# Nanobody mutations against a DUF1292 protein

The target is a DUF1292 domain-containing protein from Eubacteriales.

Target sequence: MLSKLAKNQYVKLVKEDENKGKEVEYGVVLHEHDNKYDIMSIGFENKNGVFLGYPTEVNNLVQTYTTEDAMFYEVKEDEVRRKMNIWLEKNCGK

Starting nanobody, numbered sequentially: EVQLVESGGGLVQPGGSLRLSCAASGFEFENHWMSWVRQAPGKGLEWVATIMNVPGLRYYVDSVKGRFTISRDNAKKSLYLQMNSLRAEDTAVYYCARLRGNRHRGDPPGKFSHRGQGTLVTVSS

In silico complex, binder last:
């Protein structure tokens, strides 16, 4: 679990909601300012743990976090790229 | 009106290079992820590459990694595909496309909201 994030870092965000349960997202840190982080969500896990992409407008995918707003884990860029490639290849052809 | 116009296709020998361009208009290009897709004769569409708007992250289908480079110029509202070490299997009509994502779980597959008329790339000896 990370206590500090860096620009261009890939992160796994885990949020616990009393009503919705565990929410898992993947993002990249765009900016750091005053111990806040602007993070663009690039994908999420559905109920079955399957990765789905969010390739839409920035304004709907960028949120500002502190390290108190979610559990943050470092993920390797290659792992996220593999997930994105699988999703893009499956869903953006045809 | 959204317009995407591809150019730069042509006939090239195996091992050769081509640079495709796409001129975009009618939307805020800088706020969208952009993709190249291709359609080989008699086949369906295949995703080739995607570039994010920020921080400009790039993704490629495995068959083109190391050979193709996607890039963009937000000031010129233009998308590019540099294709090196071309092979016969790269022969296709190449389309510049705006990728539609899904914000809700469950589905659907990403459909392109818009694409151009395409530009033909033929790789033949």
């Amino acid at each position: 679990m990370l206590s500090k994030l860096a620009k261009n870092q890939y992160v796994k965000l885990v949020k616990e909601d009393e009503n919705k349960g565990k929410e898992v997202e993947y993002g990249v840190v765009l900016h750091e300012h005053d111990n806040k982080y602007d993070i663009m969500s690039i994908g999420f896990e559905n109920k079955n743990g399957v990765f789905l992409g969010y390739p839409t407008e920035v304004n709907n995918l960028v949120q500002t976090y502190t390290t108190e707003d979610a559990m943050f884990y470092e993920v390797k860029e290659d792992e996220v790229r593999r997930k994105m490639n699988i999703w893009l290849e499956k869903n953006c052809g045809k | 009106e959204v317009q995407l116009v591809e150019s730069g296709g042509g006939l090239v020998q195996p091992g050769g290079s081509l640079r495709l361009s796409c001129a975009a208009s009618g939307f805020e290009f800088e706020n969208h992820w952009m993709s190249w897709v291709r359609q080989a004769p008699g086949k369906g569409l295949e995703w080739v590459a995607t570039i994010m708007n920020v921080p400009g992250l790039r993704y490629y289908v495995d068959s083109v990694k190391g050979r193709f480079t996607i890039s963009r110029d937000n000031a010129k509202k233009s998308l590019y595909l540099q294709m090196n070490s071309l092979r016969a299997e790269d022969t296709a009509v190449y389309y510049c496309a705006r990728l539609r994502g899904n914000r809700h779980r469950g589905d659907p597959p990403g459909k392109f909201s818009h694409r151009g008329q395409g530009t033909l790339v033929t790789v033949s000896s």

All structures here are computer models, and their binding effects are predicted rather than measured.

## Glu28Thr + Arg105Pro

Binder Glu28, in CDR1, has no steady partner, while Arg105, in CDR3, rests on target Phe44. Predicted binding is about the same, so the starting design stays. Thr28 is also free, and Pro105 keeps the Phe44 contact, which apparently does not require arginine.

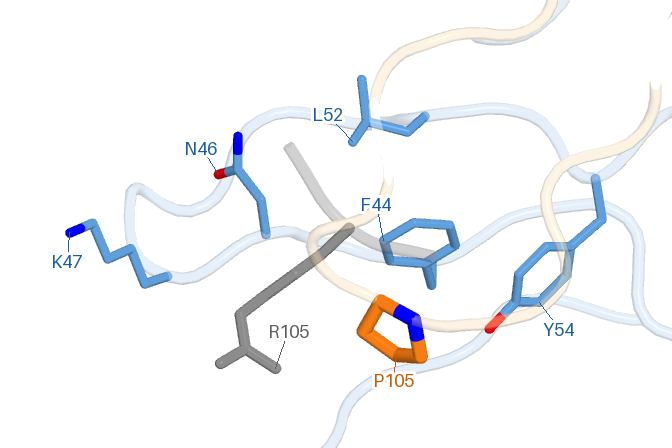
Arg105Pro near target Phe44 and Tyr54, with the old side chain gray, the new one orange and target residues blue. Each close-up shows one of several predicted models, with close polar atoms joined by dashes; the text counts only contacts that most of the models share.

## Asn31His + Leu57Ile + Leu99Tyr

Asn31 in CDR1 grazes target residues 56–58, Leu57 in CDR2 meets target Val28, and Leu99 in CDR3 lies against target Pro55 and Cys92. The mutations are expected to neither help nor hurt, and are dropped. Tyr99 adds target Trp87 and a backbone hydrogen bond to Thr56, but His31 and Ile57 make only glancing contacts. Gains and losses may cancel.

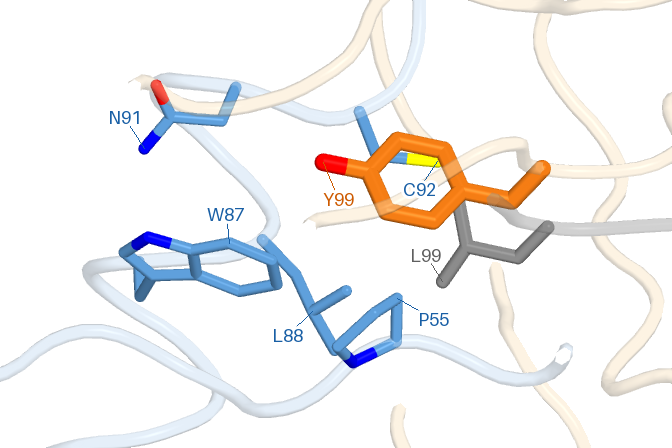
Leu99Tyr beside target Pro55, Trp87 and Cys92.

## Tyr59Gln + Leu99Phe

Tyr59 in CDR2 covers the target's helical Arg81, Met84 and Leu88, while Leu99 touches target Pro55 and Cys92. By the model, this mutant is less likely to bind. It cannot be placed reliably, so blaming the loss of Tyr59's broad ring is only an inference.

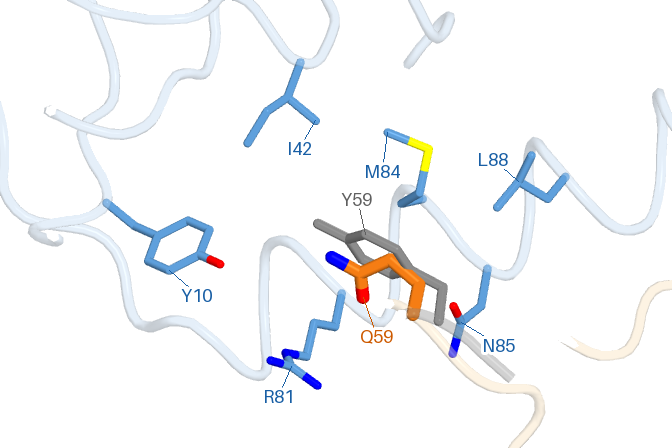
Tyr59Gln with target Arg81, Met84 and Leu88.

## Met52Ile + Leu99Phe + Gly101Tyr

Met52 in CDR2 contacts target Met40 and Ile42. In CDR3, Leu99 meets target Pro55 and Cys92, and Gly101 bonds to that proline's backbone. The combination is predicted to strengthen binding and becomes the best design so far.

Ile52 keeps only Met40, Phe99 adds target Trp87 and Leu88, and Tyr101 trades the backbone bond for packing against target Thr56 and Glu57. The two rings plausibly fill the interface better, though no mutation is isolated.

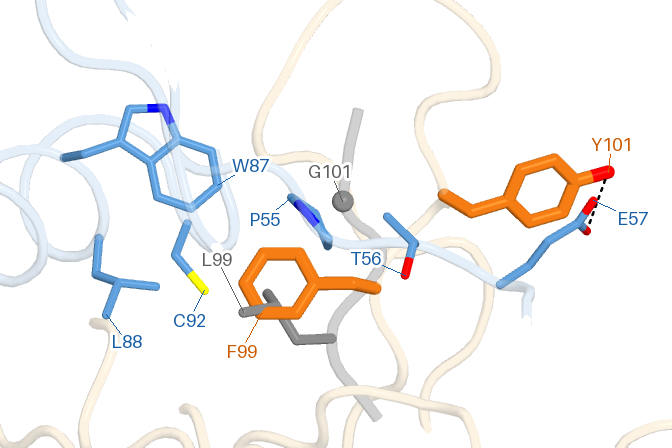
Leu99Phe + Gly101Tyr among target Pro55, Thr56, Glu57 and Trp87.

## Trp33Ile + Asn102Trp

Trp33 in CDR1 spans target Ile42, Tyr54, Pro55 and Met84. Asn102 in CDR3 touches the same tyrosine and bonds to the proline's backbone. This pair is expected to hurt. Ile33 only brushes the target, and Trp102's contacts with target Phe44 and Pro55 probably cannot replace that broad hydrophobic anchor.

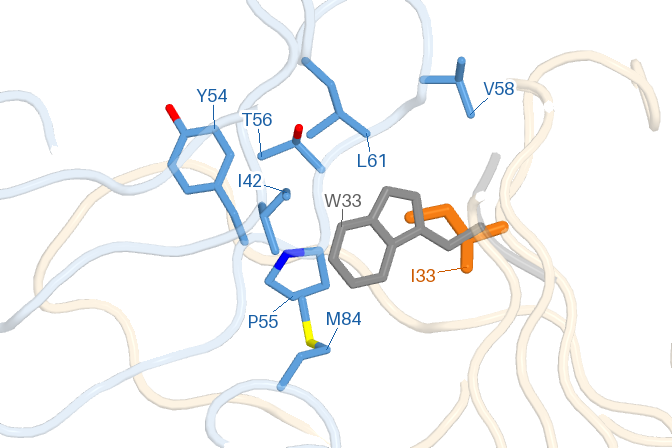
Trp33Ile facing target Ile42, Tyr54, Pro55 and Met84.

## Asp107Glu + Pro109Ser

In CDR3, Asp107 lacks a steady contact and Pro109 skims target Trp87. The mutant is more likely to bind, by the model, and both mutations carry forward.

The longer Glu107 reaches target Leu52, while Ser109 touches only lightly. Binder Asn31 and Tyr101 gain hydrogen bonds to target Val58 and Asn60 respectively, and binder Pro108 meets target Phe44, although Phe99 leaves target Trp87 and Leu88. These scattered changes suggest that the loop resettles.

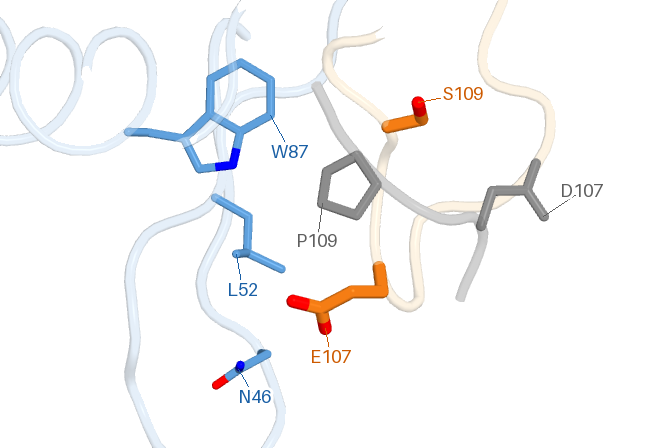
Asp107Glu + Pro109Ser near target Leu52 and Trp87.

## Arg105Phe + Lys111Gln

Arg105 now has no steady partner, while Lys111, also in CDR3, lies along target Lys94. Weaker binding is predicted. Phe105 reaches target Phe44, but Gln111 nearly loses Lys94, which may cost more than the ring contact gains.

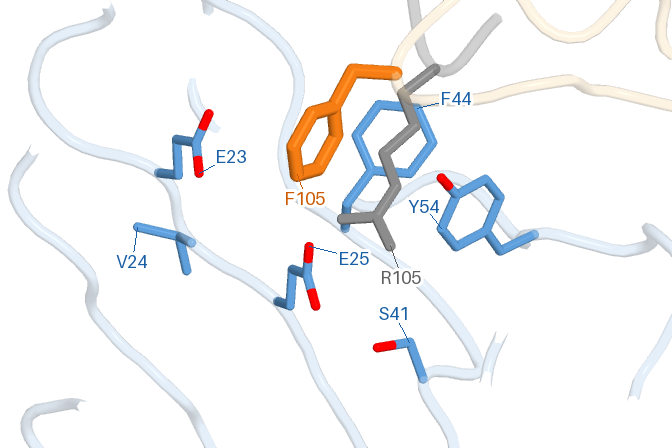
Arg105Phe near target Glu25, Phe44 and Tyr54.

## Phe99Val + Tyr101Gln

Phe99 sits against target Pro55 and Cys92, while Tyr101 covers target Thr56 and Glu57 and hydrogen-bonds to Asn60. The mutations are expected to hurt greatly. Val99 loses Cys92 and Gln101 loses Asn60, suggesting that the smaller side chains together leave this region underfilled.

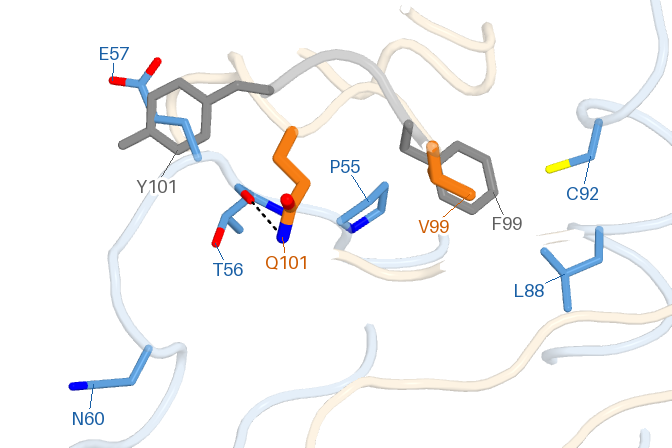
Phe99Val + Tyr101Gln with target Pro55, Asn60 and Cys92.

## Leu57Val + Arg105Lys + Glu107Arg

Leu57 now touches target Tyr10, Arg105 is free, and Glu107 meets target Leu52. The model finds this mutant less likely to bind. Lys105 gains packing and a salt bridge to target Glu25, but the shorter Val57 scarcely reaches Tyr10 and Arg107 disengages. Those losses may outweigh the new charge pair.

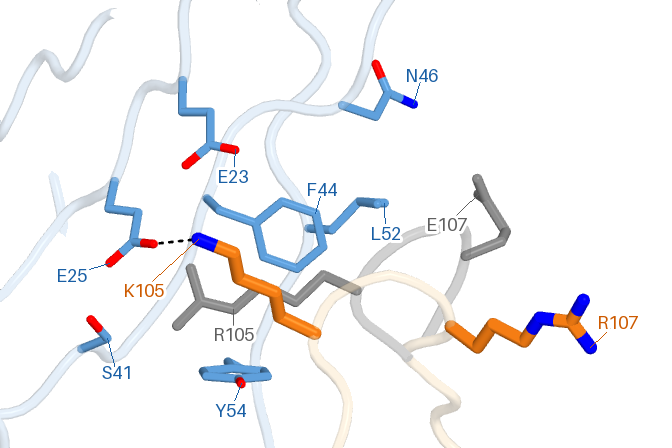
Arg105Lys + Glu107Arg around target Glu25, Phe44 and Leu52.

## Asn102Pro + Arg103Lys + Lys111Asp

Within CDR3, Asn102 makes a backbone hydrogen bond to target Thr56, Arg103 has no lasting contact, and Lys111 rests on target Lys94. Binding is predicted to weaken sharply. Neither Pro102 nor Lys103 engages, and Asp111 only grazes target Asn91. Losing the backbone bond and replacing a long positive side chain with a short negative one could both contribute.

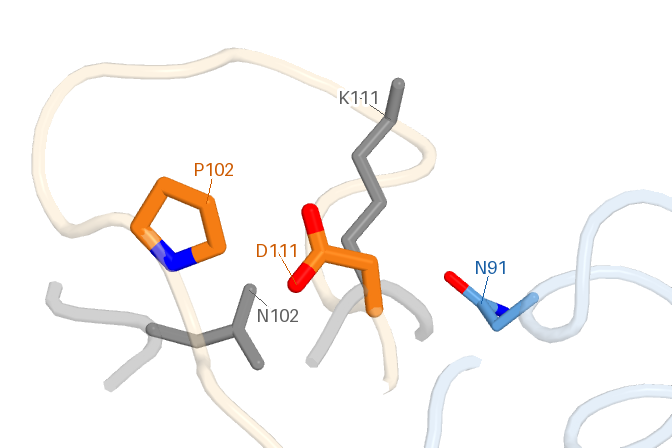
Asn102Pro + Lys111Asp with target Asn91, the old binder superimposed on the new pose.

## Tyr101Gln + Asn102Pro

Tyr101 contacts target Thr56, Glu57 and Asn60, and Asn102 has its backbone bond to Thr56. Together these mutations are expected to help, giving a new best design so far.

Gln101 hydrogen-bonds to the backbone of target Glu57, and Pro102 fits against target Tyr54, Pro55 and Thr56. Each mutation also appears in a much poorer mutant above. Either their companions there do the damage, or the two need each other, perhaps because rigid proline positions the glutamine.

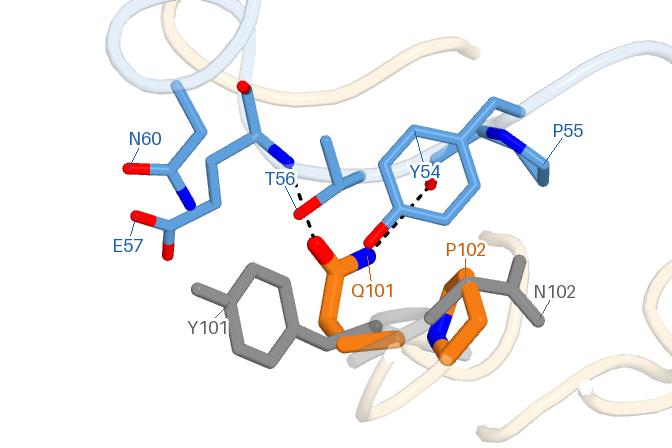
Tyr101Gln + Asn102Pro along target Tyr54, Pro55, Thr56 and Glu57.

## Leu57Ile + Tyr59Arg + Phe99Met

Leu57 now meets target Met40, Tyr59 covers target Arg81, Met84 and Leu88, and Phe99 bridges target Pro55 and Cys92. This mutant is far less likely to bind, by the model. The pose shifts: Ile57 moves onto the target helix, Arg59 keeps only Leu88, and Met99 exchanges Pro55 for target Trp87. Removing two rings may undermine the original seating.

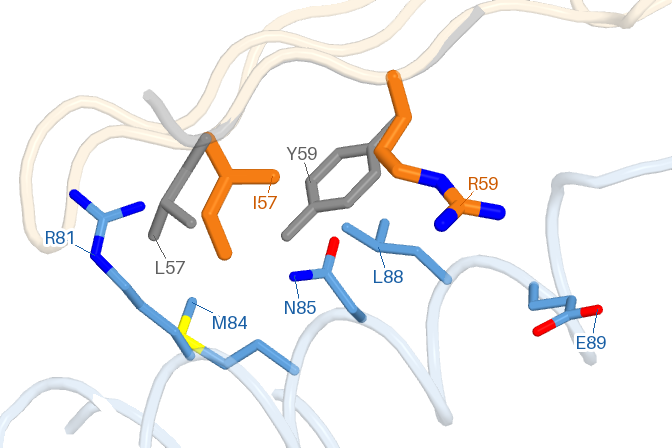
Leu57Ile + Tyr59Arg near target Arg81, Met84 and Leu88, the old binder superimposed on the new pose.

## Gln101Tyr + Pro102Trp + Lys111Val

Gln101 and Pro102 follow the target loop from Tyr54 to Glu57, and Lys111 touches target Lys94. Much weaker binding is predicted. Trp102 packs widely and Val111 finds target Trp87, Asn91 and Cys92, yet hydrogen bonds to the backbones of target Glu57 and Val58 disappear. The added bulk may disturb the loop's fit.

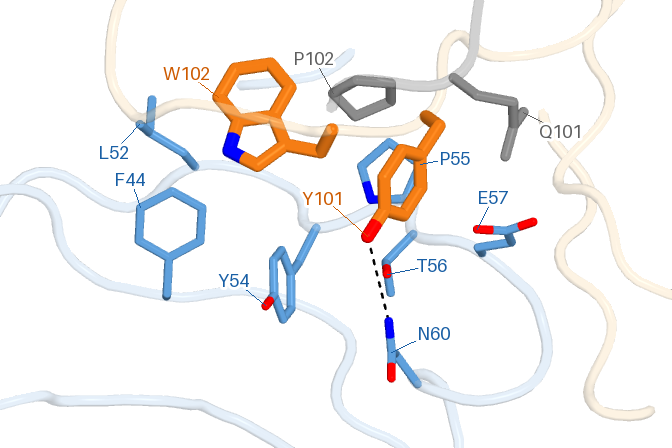
Gln101Tyr + Pro102Trp beside target Phe44, Tyr54, Pro55 and Glu57.

## Phe99Leu + Gln101Lys

Phe99 contacts target Pro55 and Cys92, while Gln101 bonds to the backbone of target Glu57. These mutations are expected to hurt. Leu99 loses Cys92, and Lys101 swaps the backbone bond for a salt bridge with Glu57, which seems insufficient compensation.

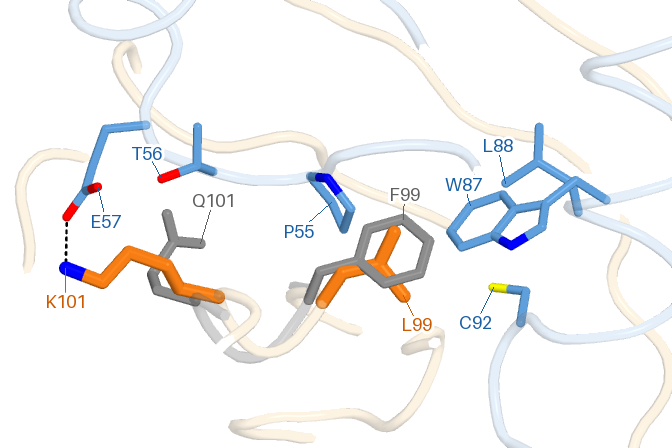
Phe99Leu + Gln101Lys with target Pro55, Glu57 and Cys92.

## Ser109Asp + Gly110Lys

In CDR3, Ser109 rests on target Pro55, and Gly110 pairs backbone to backbone with target Gly93. The model makes this mutant far less likely to bind. Both contacts vanish, leaving Lys110 just brushing target Asn91. This stretch may need small residues, or a backbone shape that glycine adopts easily.

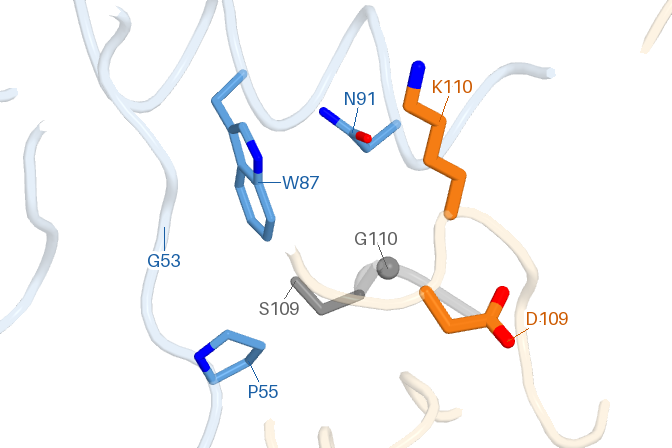
Ser109Asp + Gly110Lys near target Pro55, Trp87 and Asn91.

## Pro102Ala + Arg105Leu

Pro102 lies against target residues 54–56. Arg105 now touches target Phe44 and Tyr54 and forms a salt bridge with Glu25. The pair is predicted to weaken binding. Ala102 gains backbone hydrogen bonds but packs less, while Leu105 keeps the aromatic neighbors without the salt bridge. Either loss could be responsible.

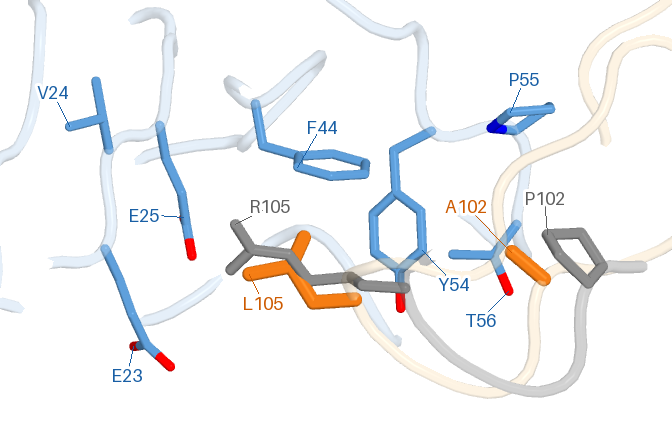
Pro102Ala + Arg105Leu among target Glu25, Phe44, Tyr54 and Pro55.

## Thr50Asp + Gln101Asn

Thr50 in CDR2 touches target Leu88, and Gln101 reaches target Thr56 and Glu57. The mutations are expected to hurt badly. No reliable pose emerges, so contacts cannot explain the result, though placing a charge against leucine is a plausible cost.

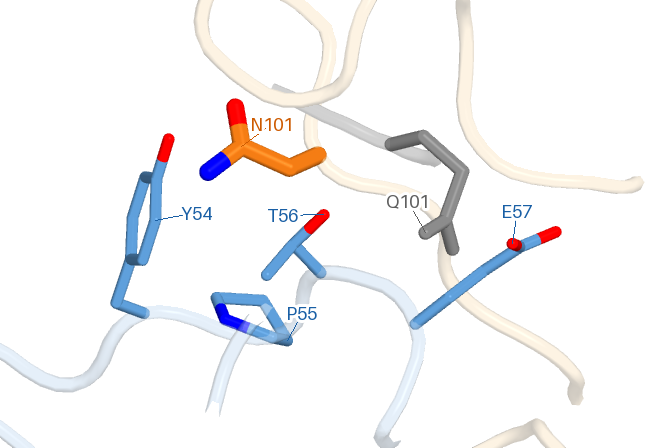
Gln101Asn near target Thr56 and Glu57, the mutant superimposed on the earlier design's pose.

## The final design and what the target favors

The best design overall carries Met52Ile + Leu99Phe + Gly101Gln + Asn102Pro + Asp107Glu + Pro109Ser. By the model, it is far more likely to bind than the start, and its interface is confidently predicted.

Final sequence: EVQLVESGGGLVQPGGSLRLSCAASGFEFENHWMSWVRQAPGKGLEWVATIINVPGLRYYVDSVKGRFTISRDNAKKSLYLQMNSLRAEDTAVYYCARFRQPRHRGEPSGKFSHRGQGTLVTVSS

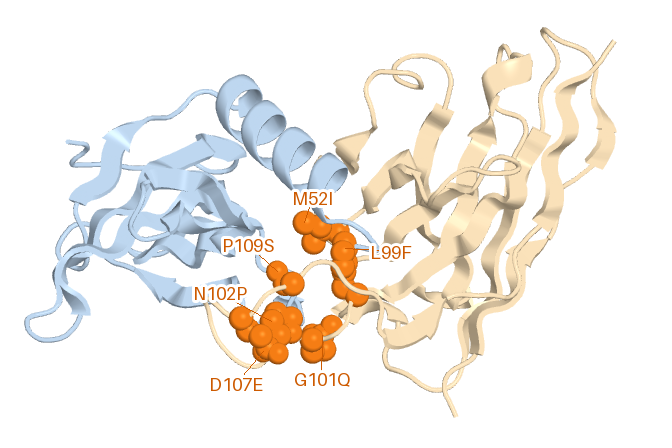
The final complex, with the target pale blue, the binder pale orange and side chains that differ from the start as orange spheres.

The predictions favor an aromatic core: binder Trp33 against target Tyr54, Pro55 and Met84, binder Tyr59 and framework Trp47 on the helix around target Leu88, and binder Phe99 between target Pro55 and Cys92. In CDR2, hydrophobic Ile52, Val54 and Leu57 gather around target Met40.

In CDR3 they favor polar Gln101 paired with Pro102 along target residues 54–57, Arg105 near target Glu25, and Glu107 alongside the small Ser109 and Gly110. Every mutant that replaces binder Lys111, which contacts target Lys94, fares worse in prediction.

The predictions discourage removing the rings at binder positions 33, 59 and 99, placing tryptophan at 102, and adding charge at 50, 109 or 110. Because the mutations all come in groups, these preferences are inferred, and an extra salt bridge or wider packing alone does not ensure stronger predicted binding.